# Mutating an antibody Fv against an SCP2 domain

The target was an SCP2 domain-containing protein from Pullulanibacillus, and the sequence used may be one domain of it.

Target sequence: MLIEASKEFVDVLAKKTVFEPLYKKRNIVVALKCENEETWIAFHEGQCSILTEKPDTVDVQVAGKATSLRALMDGSERLMLLEAEGRLELNGHLQDLLALESLFLLTGKHSTLFKH

The binder was an antibody Fv, numbered here sequentially along each chain.

Starting design: VH: DVQLQESGPSLVKPSQTLSLTCSVTGDSIEYMAWSWIRKFPGNRLEYMGYVFTDEITDYNPSLKSRISITRDTSKNQYYLDLNSVTTEDTATYYCANWFLDYWGQGTLVTVSA VL: DIVLTQSPATLSVTPGNSVSLSCRASQSVRGYLHWYQQKSHESPRLLIKYARKRASGIPSRFRGRGRGTRFRLSINSVETEDFGMYFCQQGKNDPYTFGGGTKLEIK

Folding the sequences together gives this model.
Amino acid sequence: MLIEASKEFVDVLAKKTVFEPLYKKRNIVVALKCENEETWIAFHEGQCSILTEKPDTVDVQVAGKATSLRALMDGSERLMLLEAEGRLELNGHLQDLLALESLFLLTGKHSTLFKH
Amino acid sequence: DVQLQESGPSLVKPSQTLSLTCSVTGDSIEYMAWSWIRKFPGNRLEYMGYVFTDEITDYNPSLKSRISITRDTSKNQYYLDLNSVTTEDTATYYCANWFLDYWGQGTLVTVSA
Amino acid sequence: DIVLTQSPATLSVTPGNSVSLSCRASQSVRGYLHWYQQKSHESPRLLIKYARKRASGIPSRFRGRGRGTRFRLSINSVETEDFGMYFCQQGKNDPYTFGGGTKLEIK
Repeated sequence: MLIEASKEFVDVLAKKTVFEPLYKKRNIVVALKCENEETWIAFHEGQCSILTEKPDTVDVQVAGKATSLRALMDGSERLMLLEAEGRLELNGHLQDLLALESLFLLTGKHSTLFKH
Repeated sequence: DVQLQESGPSLVKPSQTLSLTCSVTGDSIEYMAWSWIRKFPGNRLEYMGYVFTDEITDYNPSLKSRISITRDTSKNQYYLDLNSVTTEDTATYYCANWFLDYWGQGTLVTVSA
Repeated sequence: DIVLTQSPATLSVTPGNSVSLSCRASQSVRGYLHWYQQKSHESPRLLIKYARKRASGIPSRFRGRGRGTRFRLSINSVETEDFGMYFCQQGKNDPYTFGGGTKLEIK
């Protein structure tokens, strides 16, 4: 579930260079975690990729139930709403979290708050 | 620190086009969405729409035949054009970022003969 | 469009007392309800986002609650700087809409 959604996210970013300014100056690793699954997305030197091995350090963590992560990643709900409702737990700098929120809203196929 | 400032005429005649500029400093407009909101006499606020790119805009349906929101990334400015205005378009016009947490100071536009 | 109805239209309070402002939506906006303050001759200022989370720099005396169609903004121990207009705004459905406002004034 998370790995497939992460691949779609990375694919959309690779195809739409207009989103690069939200991440091109960020060198961070994002961990997405639910009950039995964890995936890692690395932003490095203007590129976005999925890590195949657990990284030594993580700059941003987003954890919660699979349903909450699905709602985030498909653009159905905003990251900050999910956190405010206690449906996701977040760790990381606010600027990185807000950029990530924008990226999911812009790439998510079910976004109701920002149209493609 | 992001700052927004509206500029344009304070008086527009009925049937003309209202044209406003929002100048943004402290961040590039190229990679985020940017909004226009207006406040009528009597404290009624209306969300007018936003621009993200030349191809990605969204307008309040009540305005969609009359409104155009555009941008010029080289000047870091975005614009409001509202066609065929009437006295009912008299309002204070605000520019604001997508998340509505940064607002310009507002500019009063009066539509009067 | 989603109609937001704010009540009361005007609320008179002596500084130091507490107040509660109401916002009702014509249909569910889930948690996508935000509160703004606007003082005379100033731009709107975001107070509460997503019904309950204070925006950066907002004093803890401002508290929001609610979900769905019924929302409240509470101000504990109102200060003189708190007088002005308060608006709710929904961000769930296009077009985004605002309530008609509540004027908080000195008693």

The site combined helical surface, including target P21, L81 and L106, with loops carrying E77, R78, L113 and F114. Below, binder residues carry VH or VL, and unprefixed residues belong to the target. All structures and binding effects were computed, and none were measured. Each mutant was made from the running best and compared with it.

## The VL loops and the aromatic contacts

VL D94E lengthened an acidic CDR-L3 residue that had no consistent contact with the target. The calculation disfavored it. The model could not place the mutant reliably, and the contacts offered no explanation.

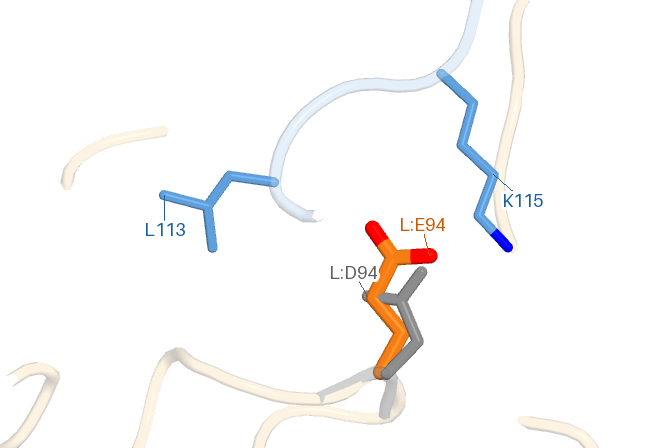
VL D94E is overlaid on the earlier pose near L113 and K115, with the old side chain gray, the new one orange and target residues blue. Dashes in these pictures mark polar contacts in a single prediction; the text counts only contacts that most of the models share.

VL Y50L replaced a CDR-L2 tyrosine that lay against R78, M80, L81 and A84. Predicted affinity decreased, and no dependable pose emerged. Leucine is hydrophobic too, but it probably could not cover this patch as a broad, flat ring did.

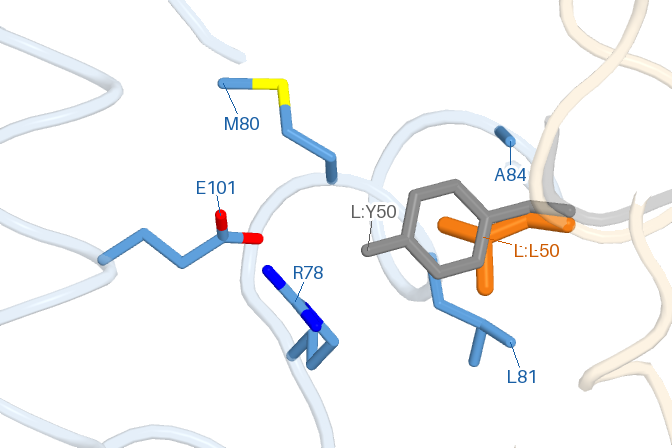
VL Y50L is overlaid on the earlier pose beside R78, M80, L81 and A84.

VH F99Y came together with VL G31F, K92Y and Y96T. VH F99 had rested on R78, while VL G31 grazed L81 and E85, VL K92 grazed T112, and VL Y96 grazed L113. The combination came out behind in the prediction. Its binding geometry was uncertain, and no single mutation could be blamed.

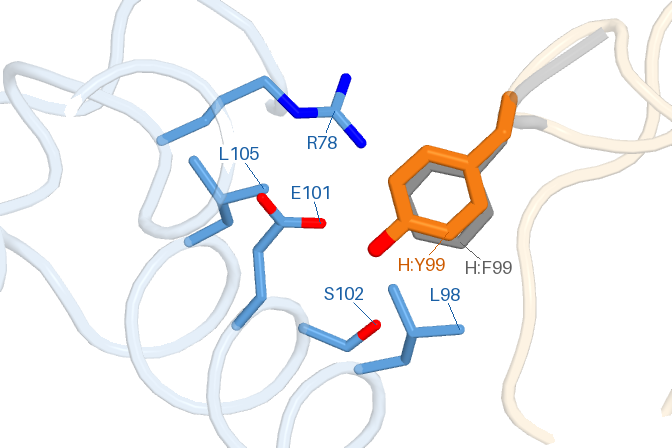
VH F99Y is overlaid on the earlier pose near R78, E101 and L105.

VL Y32G removed a CDR-L1 side chain that hydrogen-bonded to E77 and the backbone of R78, and leaned on both residues and L81. By the model, this mutant was less likely to bind. It had no trustworthy pose, plausibly because glycine supplies neither the ring nor the hydroxyl.

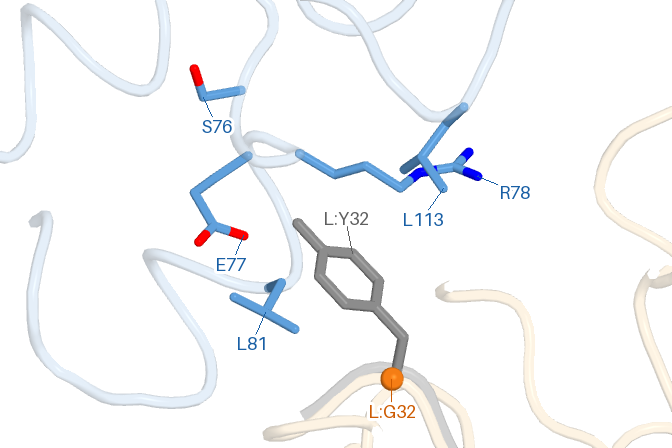
VL Y32G is overlaid on the earlier pose with E77, R78 and L81.

Another mutant joined VH F52Y and I56L with VL R52S and D94W. VH F52 had contacted L106 and F114, and VH I56 had contacted H116. VL R52 only brushed A84 and E85, and VL D94 had no steady partner. The set scored below the running best in the prediction. With no reliable pose, the cause stayed unresolved, and the starting design remained in place.

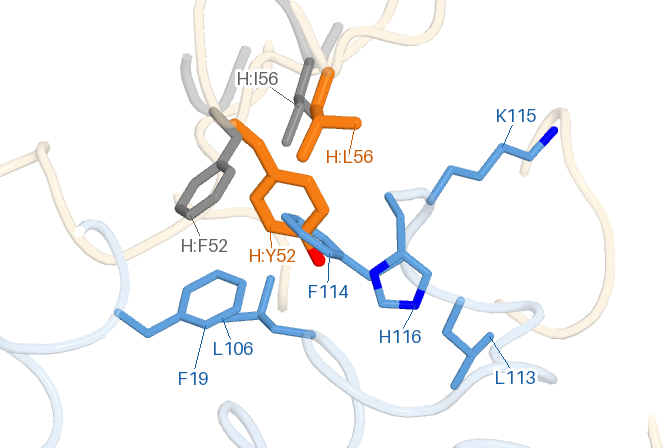
VH F52Y and I56L are overlaid on the earlier pose near L106, F114 and H116.

## CDR-L3 and CDR-H2

VL K92N exchanged a lysine that lightly touched T112 for a shorter, neutral amide. Predicted affinity increased, and the mutation was carried forward. The asparagine still only grazed T112, but VH I56 now met F19, and VL R30 hydrogen-bonded to the backbone of S76. The benefit may have been indirect, through a small adjustment in how the Fv sat.

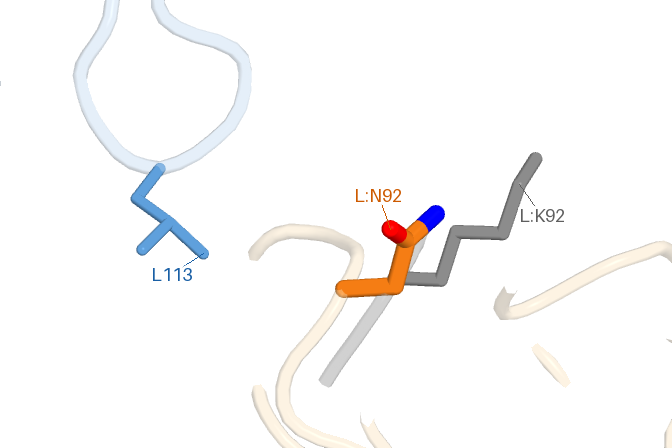
VL K92N is shown near L113.

VH Y50W enlarged a CDR-H2 ring that, in the running best, only skimmed L113. The calculation favored it, and it was kept. The tryptophan lay against F114 and VH W98 reached L106, although VH Y31 lost L22 and VL K49 came near the like-charged R78. The larger ring probably filled the space beside this hydrophobic loop more fully.

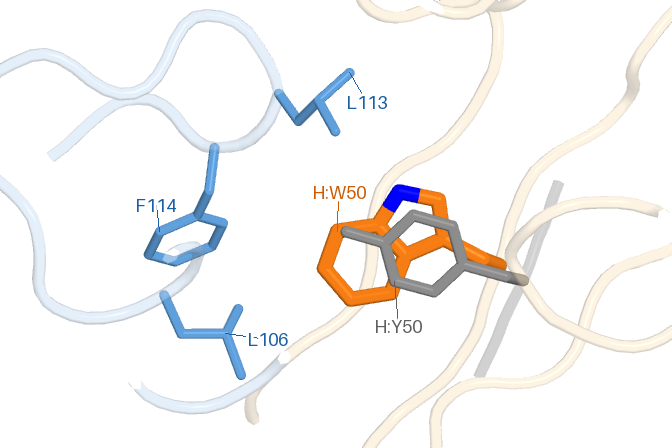
VH Y50W is shown with L106, L113 and F114.

VH T53N altered a threonine resting on P21. Predicted affinity was essentially unchanged, so the threonine stayed. The asparagine merely brushed V18 and VH M32 lost L98, while VH F99 and VL Y96 both gained L113. These gains and losses may have cancelled.

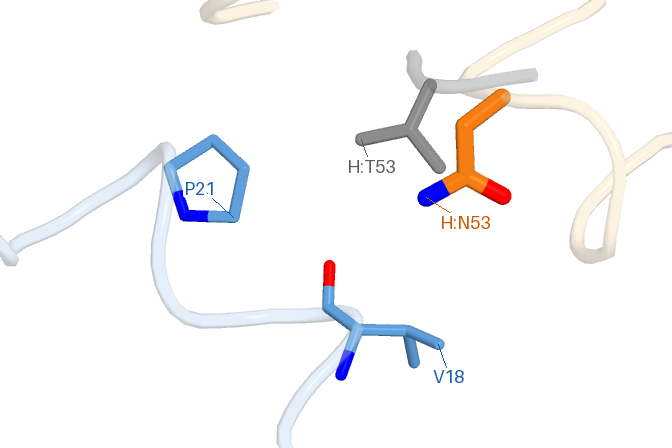
VH T53N is shown with V18 and P21.

## Around target E77 and R78

VL R30K swapped one basic residue for another, where arginine had formed a salt bridge with E77 and a hydrogen bond to the S76 backbone. The mutant came out ahead in the prediction and became the running best. Lysine kept the salt bridge without the hydrogen bond, and VH F99 and VL Y96 settled against L113. Those two contacts had also appeared with VH T53N, so they did not fully explain the gain.

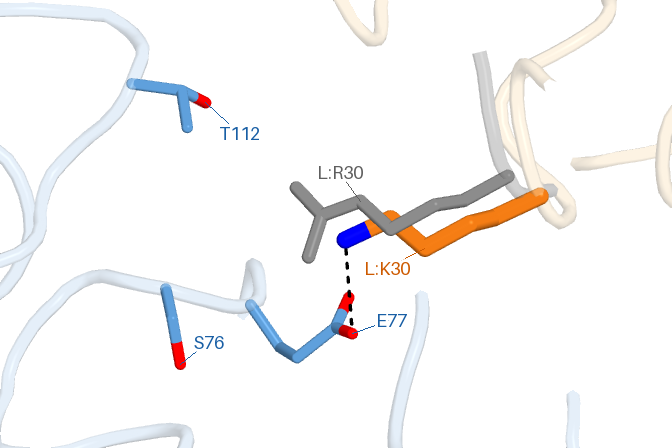
VL R30K is shown with S76, E77 and T112.

VL K30D reversed the charge of the lysine paired with E77. Predicted affinity fell sharply. The aspartate sat near the like-charged E77 and paired with K115 in a shifted pose. New contacts formed with L113, K115 and H116, but VH I56 lost F114 and VH W98 lost S102 and L106. Repulsion from E77 probably helped displace the Fv, disturbing contacts on the other chain.

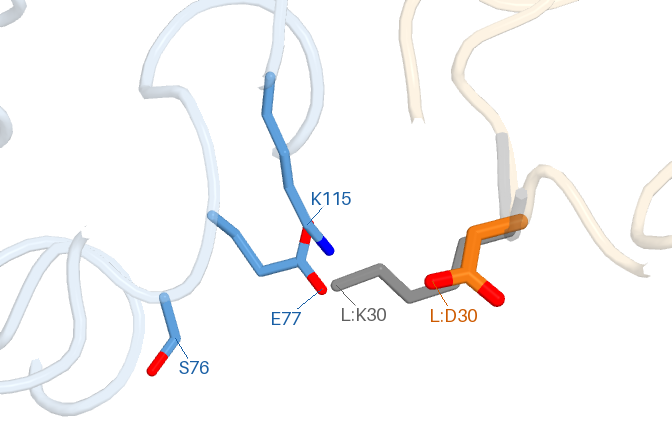
VL K30D is shown with S76, E77 and K115.

VH F99Q put a polar side chain in place of the CDR-H3 ring that contacted R78, L105 and L113. The calculation disfavored the change. Glutamine only skimmed L98, E101 and S102. VH W98 traded S102 and L106 for L113, which VL Y96 lost. A flexible amide was probably a poor substitute for a ring between two leucines and an arginine.

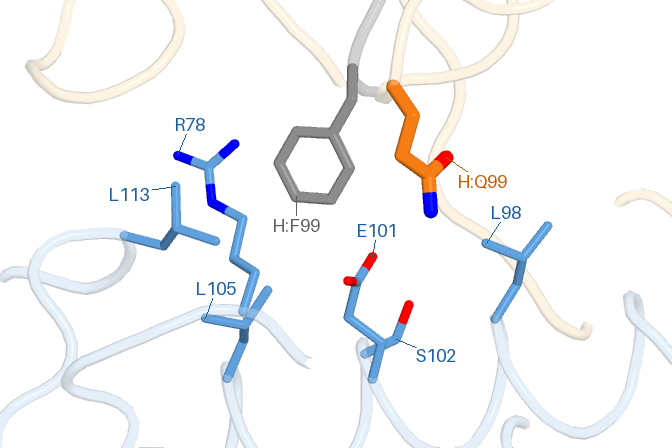
VH F99Q is shown among R78, E101, L105 and L113.

VL K30P replaced the lysine bridging to E77 with a rigid, uncharged residue. By the model, binding became less likely. Proline made no lasting contact, and VL Y32 also lost its hydrogen bond to E77. Taken with the arginine, lysine and aspartate variants, this suggested that the position needed a positive charge, though proline may also have strained the loop.

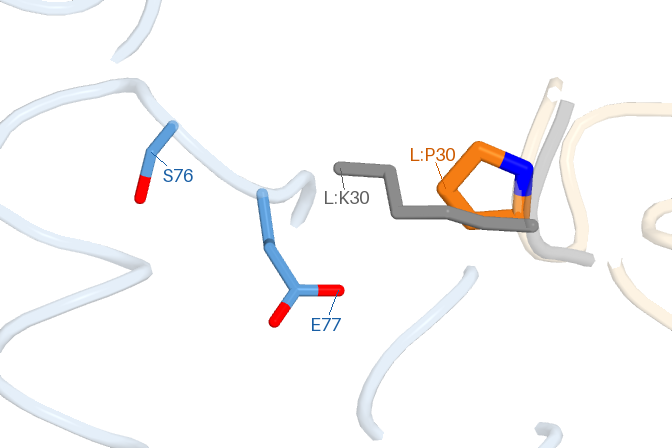
VL K30P is shown beside S76 and E77.

## The hydrophobic patches under VH and VL

VH W50E, F52W and I56F were combined with VL G91W. VH W50 had lain on F114, VH F52 on F19, L22 and L106, and VH I56 on V18, F19 and F114. VL G91 had grazed R78 and L113. The mutant scored far below the running best in the prediction and could not be placed with confidence. A charge beside F114 or crowding from the larger rings could have been responsible, but the effects were inseparable.

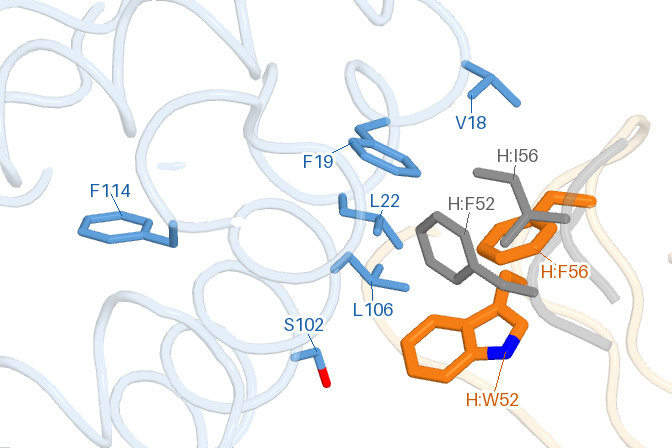
VH F52W and I56F are shown with V18, F19, L22, L106 and F114.

VH W50R accompanied VL G31H, Y32D and Y50F. VH W50 had contacted F114, and VL G31 had brushed L81 and E85. VL Y32 had hydrogen-bonded to E77 and R78 and leaned on R78 and L81, while VL Y50 covered M80, L81 and A84. The calculation strongly disfavored this set, and no credible pose was found. Replacing two rings with charges, one an acid beside E77, was a plausible cause, though no mutation was tested alone.

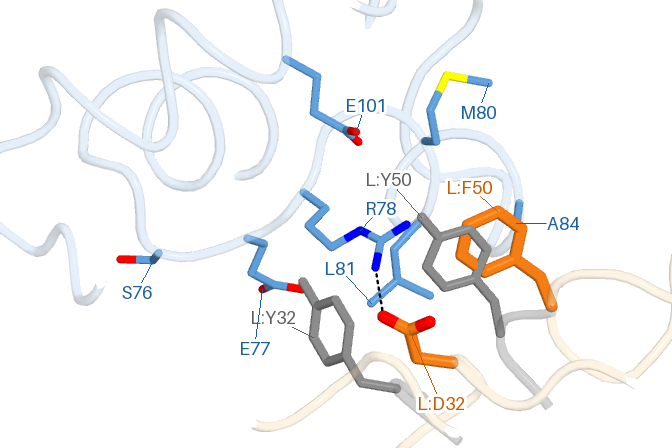
VL Y50F and Y32D are shown with E77, R78, M80, L81 and A84.

## CDR-H1 and the rest of the contact surface

VH M32I changed a methionine that reached L98. Predicted affinity decreased. Isoleucine made no steady contact, probably because its shorter, branched side chain could not span the same distance.

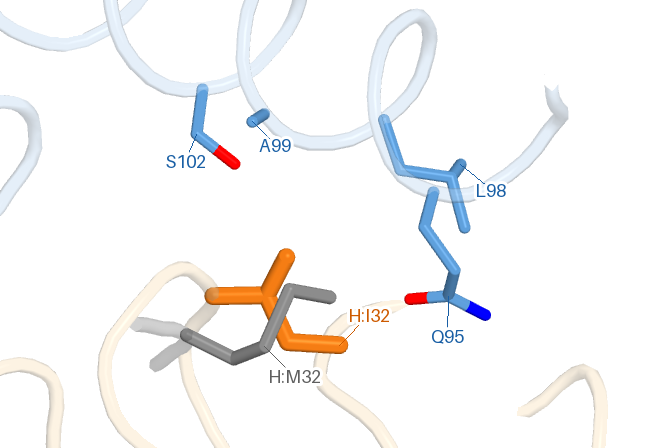
VH M32I is shown near Q95, L98, A99 and S102.

VH D27L, W50Y and T57L were introduced with VL G31A. VH D27 had only grazed Q95, VH W50 lay on F114, VH T57 had no regular partner, and VL G31 brushed L81 and E85. This mutant came out ahead in the prediction, and all four mutations were carried forward.

VH L27 nestled against L94, Q95 and L98, and the backbone of VH S28 hydrogen-bonded to Q95. VH E30 switched its salt bridge from K24 to K25, VH Y31 gave up P21 and gained R26, and VH W98 lost S102. The restored VH Y50 only skimmed L113 and F114, while VH L57 and VL A31 added no new contact. Leucine on a leucine-rich helix was an appealing explanation, but no mutant isolated it.

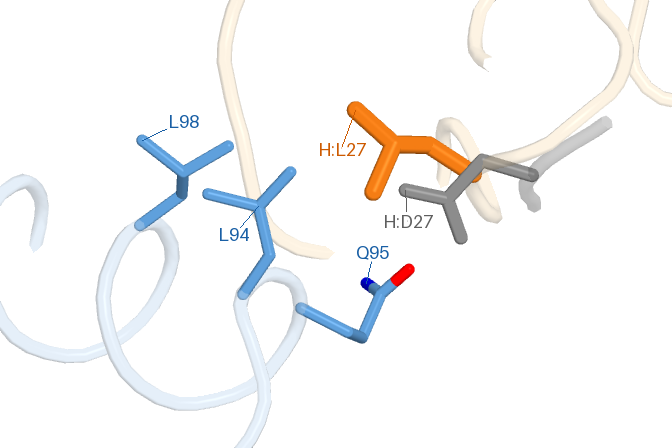
VH D27L is shown with L94, Q95 and L98, with the old binder overlaid on the new pose.

VL Y32N substituted a small amide for the tyrosine that hydrogen-bonded to E77 and the R78 backbone and rested on E77, R78 and L81. Predicted affinity dropped steeply. Asparagine only brushed R78 and L81, the salt bridge from VL K30 to E77 disappeared, and VH L27 lost L94. VH W98 gained L105 and VL K53 gained A84, without making up the loss. As with glycine, the missing reach and ring surface probably mattered.

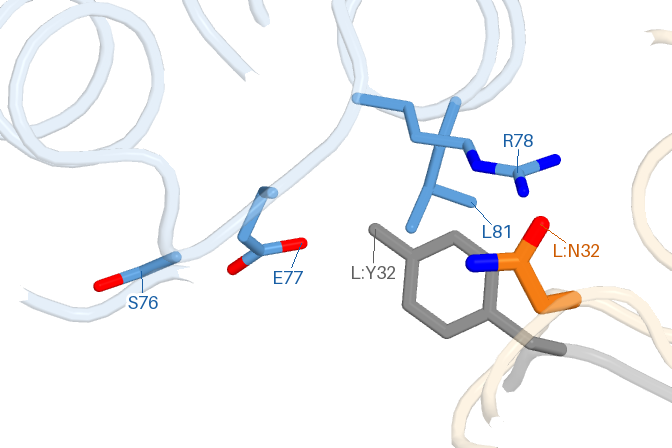
VL Y32N is shown with E77, R78 and L81.

VH T53S removed a methyl group from a threonine that now contacted L22. The mutant scored below the running best in the prediction. Serine had no steady partner, and VH L27 again lost L94. Asparagine had been tolerated in an earlier design, so serine may simply have been too small, or the position may have mattered more in this pose.

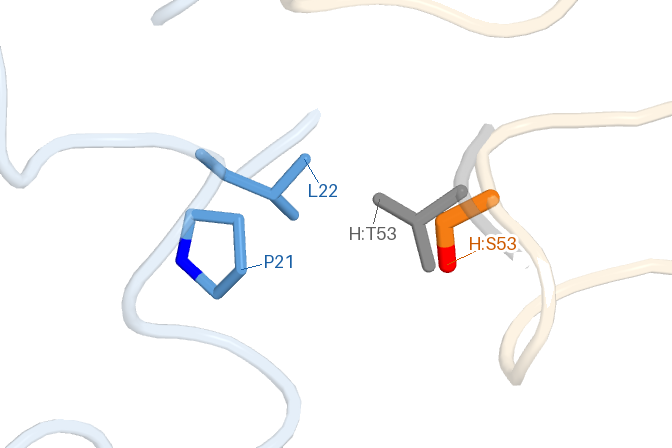
VH T53S is shown near P21 and L22.

## What this target wants from a binder

The best design carried VH D27L and T57L with VL R30K, G31A and K92N. It came out far ahead of the start in the prediction, with a confidently modelled interface.

Final design: VH: DVQLQESGPSLVKPSQTLSLTCSVTGLSIEYMAWSWIRKFPGNRLEYMGYVFTDEILDYNPSLKSRISITRDTSKNQYYLDLNSVTTEDTATYYCANWFLDYWGQGTLVTVSA VL: DIVLTQSPATLSVTPGNSVSLSCRASQSVKAYLHWYQQKSHESPRLLIKYARKRASGIPSRFRGRGRGTRFRLSINSVETEDFGMYFCQQGNNDPYTFGGGTKLEIK

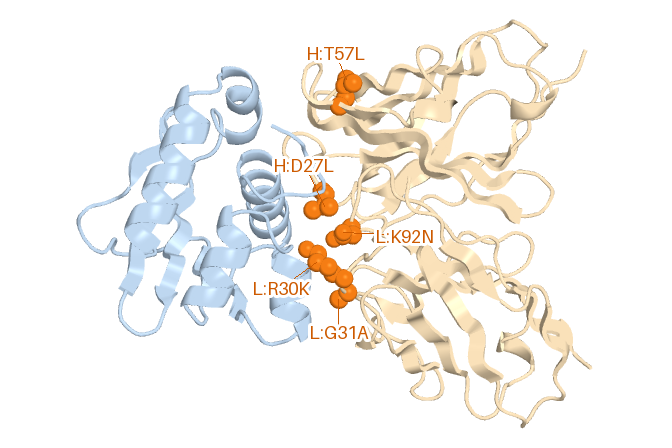
The whole final complex is shown with the target pale blue, the binder pale orange and side chains that differ from the start as orange spheres.

The predictions favored a positive charge at VL 30 facing E77, with lysine ahead of arginine. They favored tyrosine at VL 32, combining hydrogen bonds and ring contact along E77, R78 and L81, and tyrosine at VL 50, covering R78, M80, L81 and A84. Asparagine was preferred to lysine at VL 92, where the final backbone hydrogen-bonded to T112.

On VH, the predictions favored mostly hydrophobic contact: phenylalanine at 99 against R78, L105 and L113, methionine at 32 reaching L98, and threonine over serine at 53 beside L22. VH F52 and I56 covered the patch formed by V18, F19, L22, L106 and F114, and VH L27 met L94 and L98, although these three were changed only in groups. VH 50 accommodated either aromatic tried, with tryptophan ahead when tested alone.

The calculations argued against an acid or proline at VL 30, small residues at VL 32, leucine at VL 50, glutamine at VH 99 and isoleucine at VH 32. Even conservative swaps were disfavored when they gave up the reach or surface that had met the target.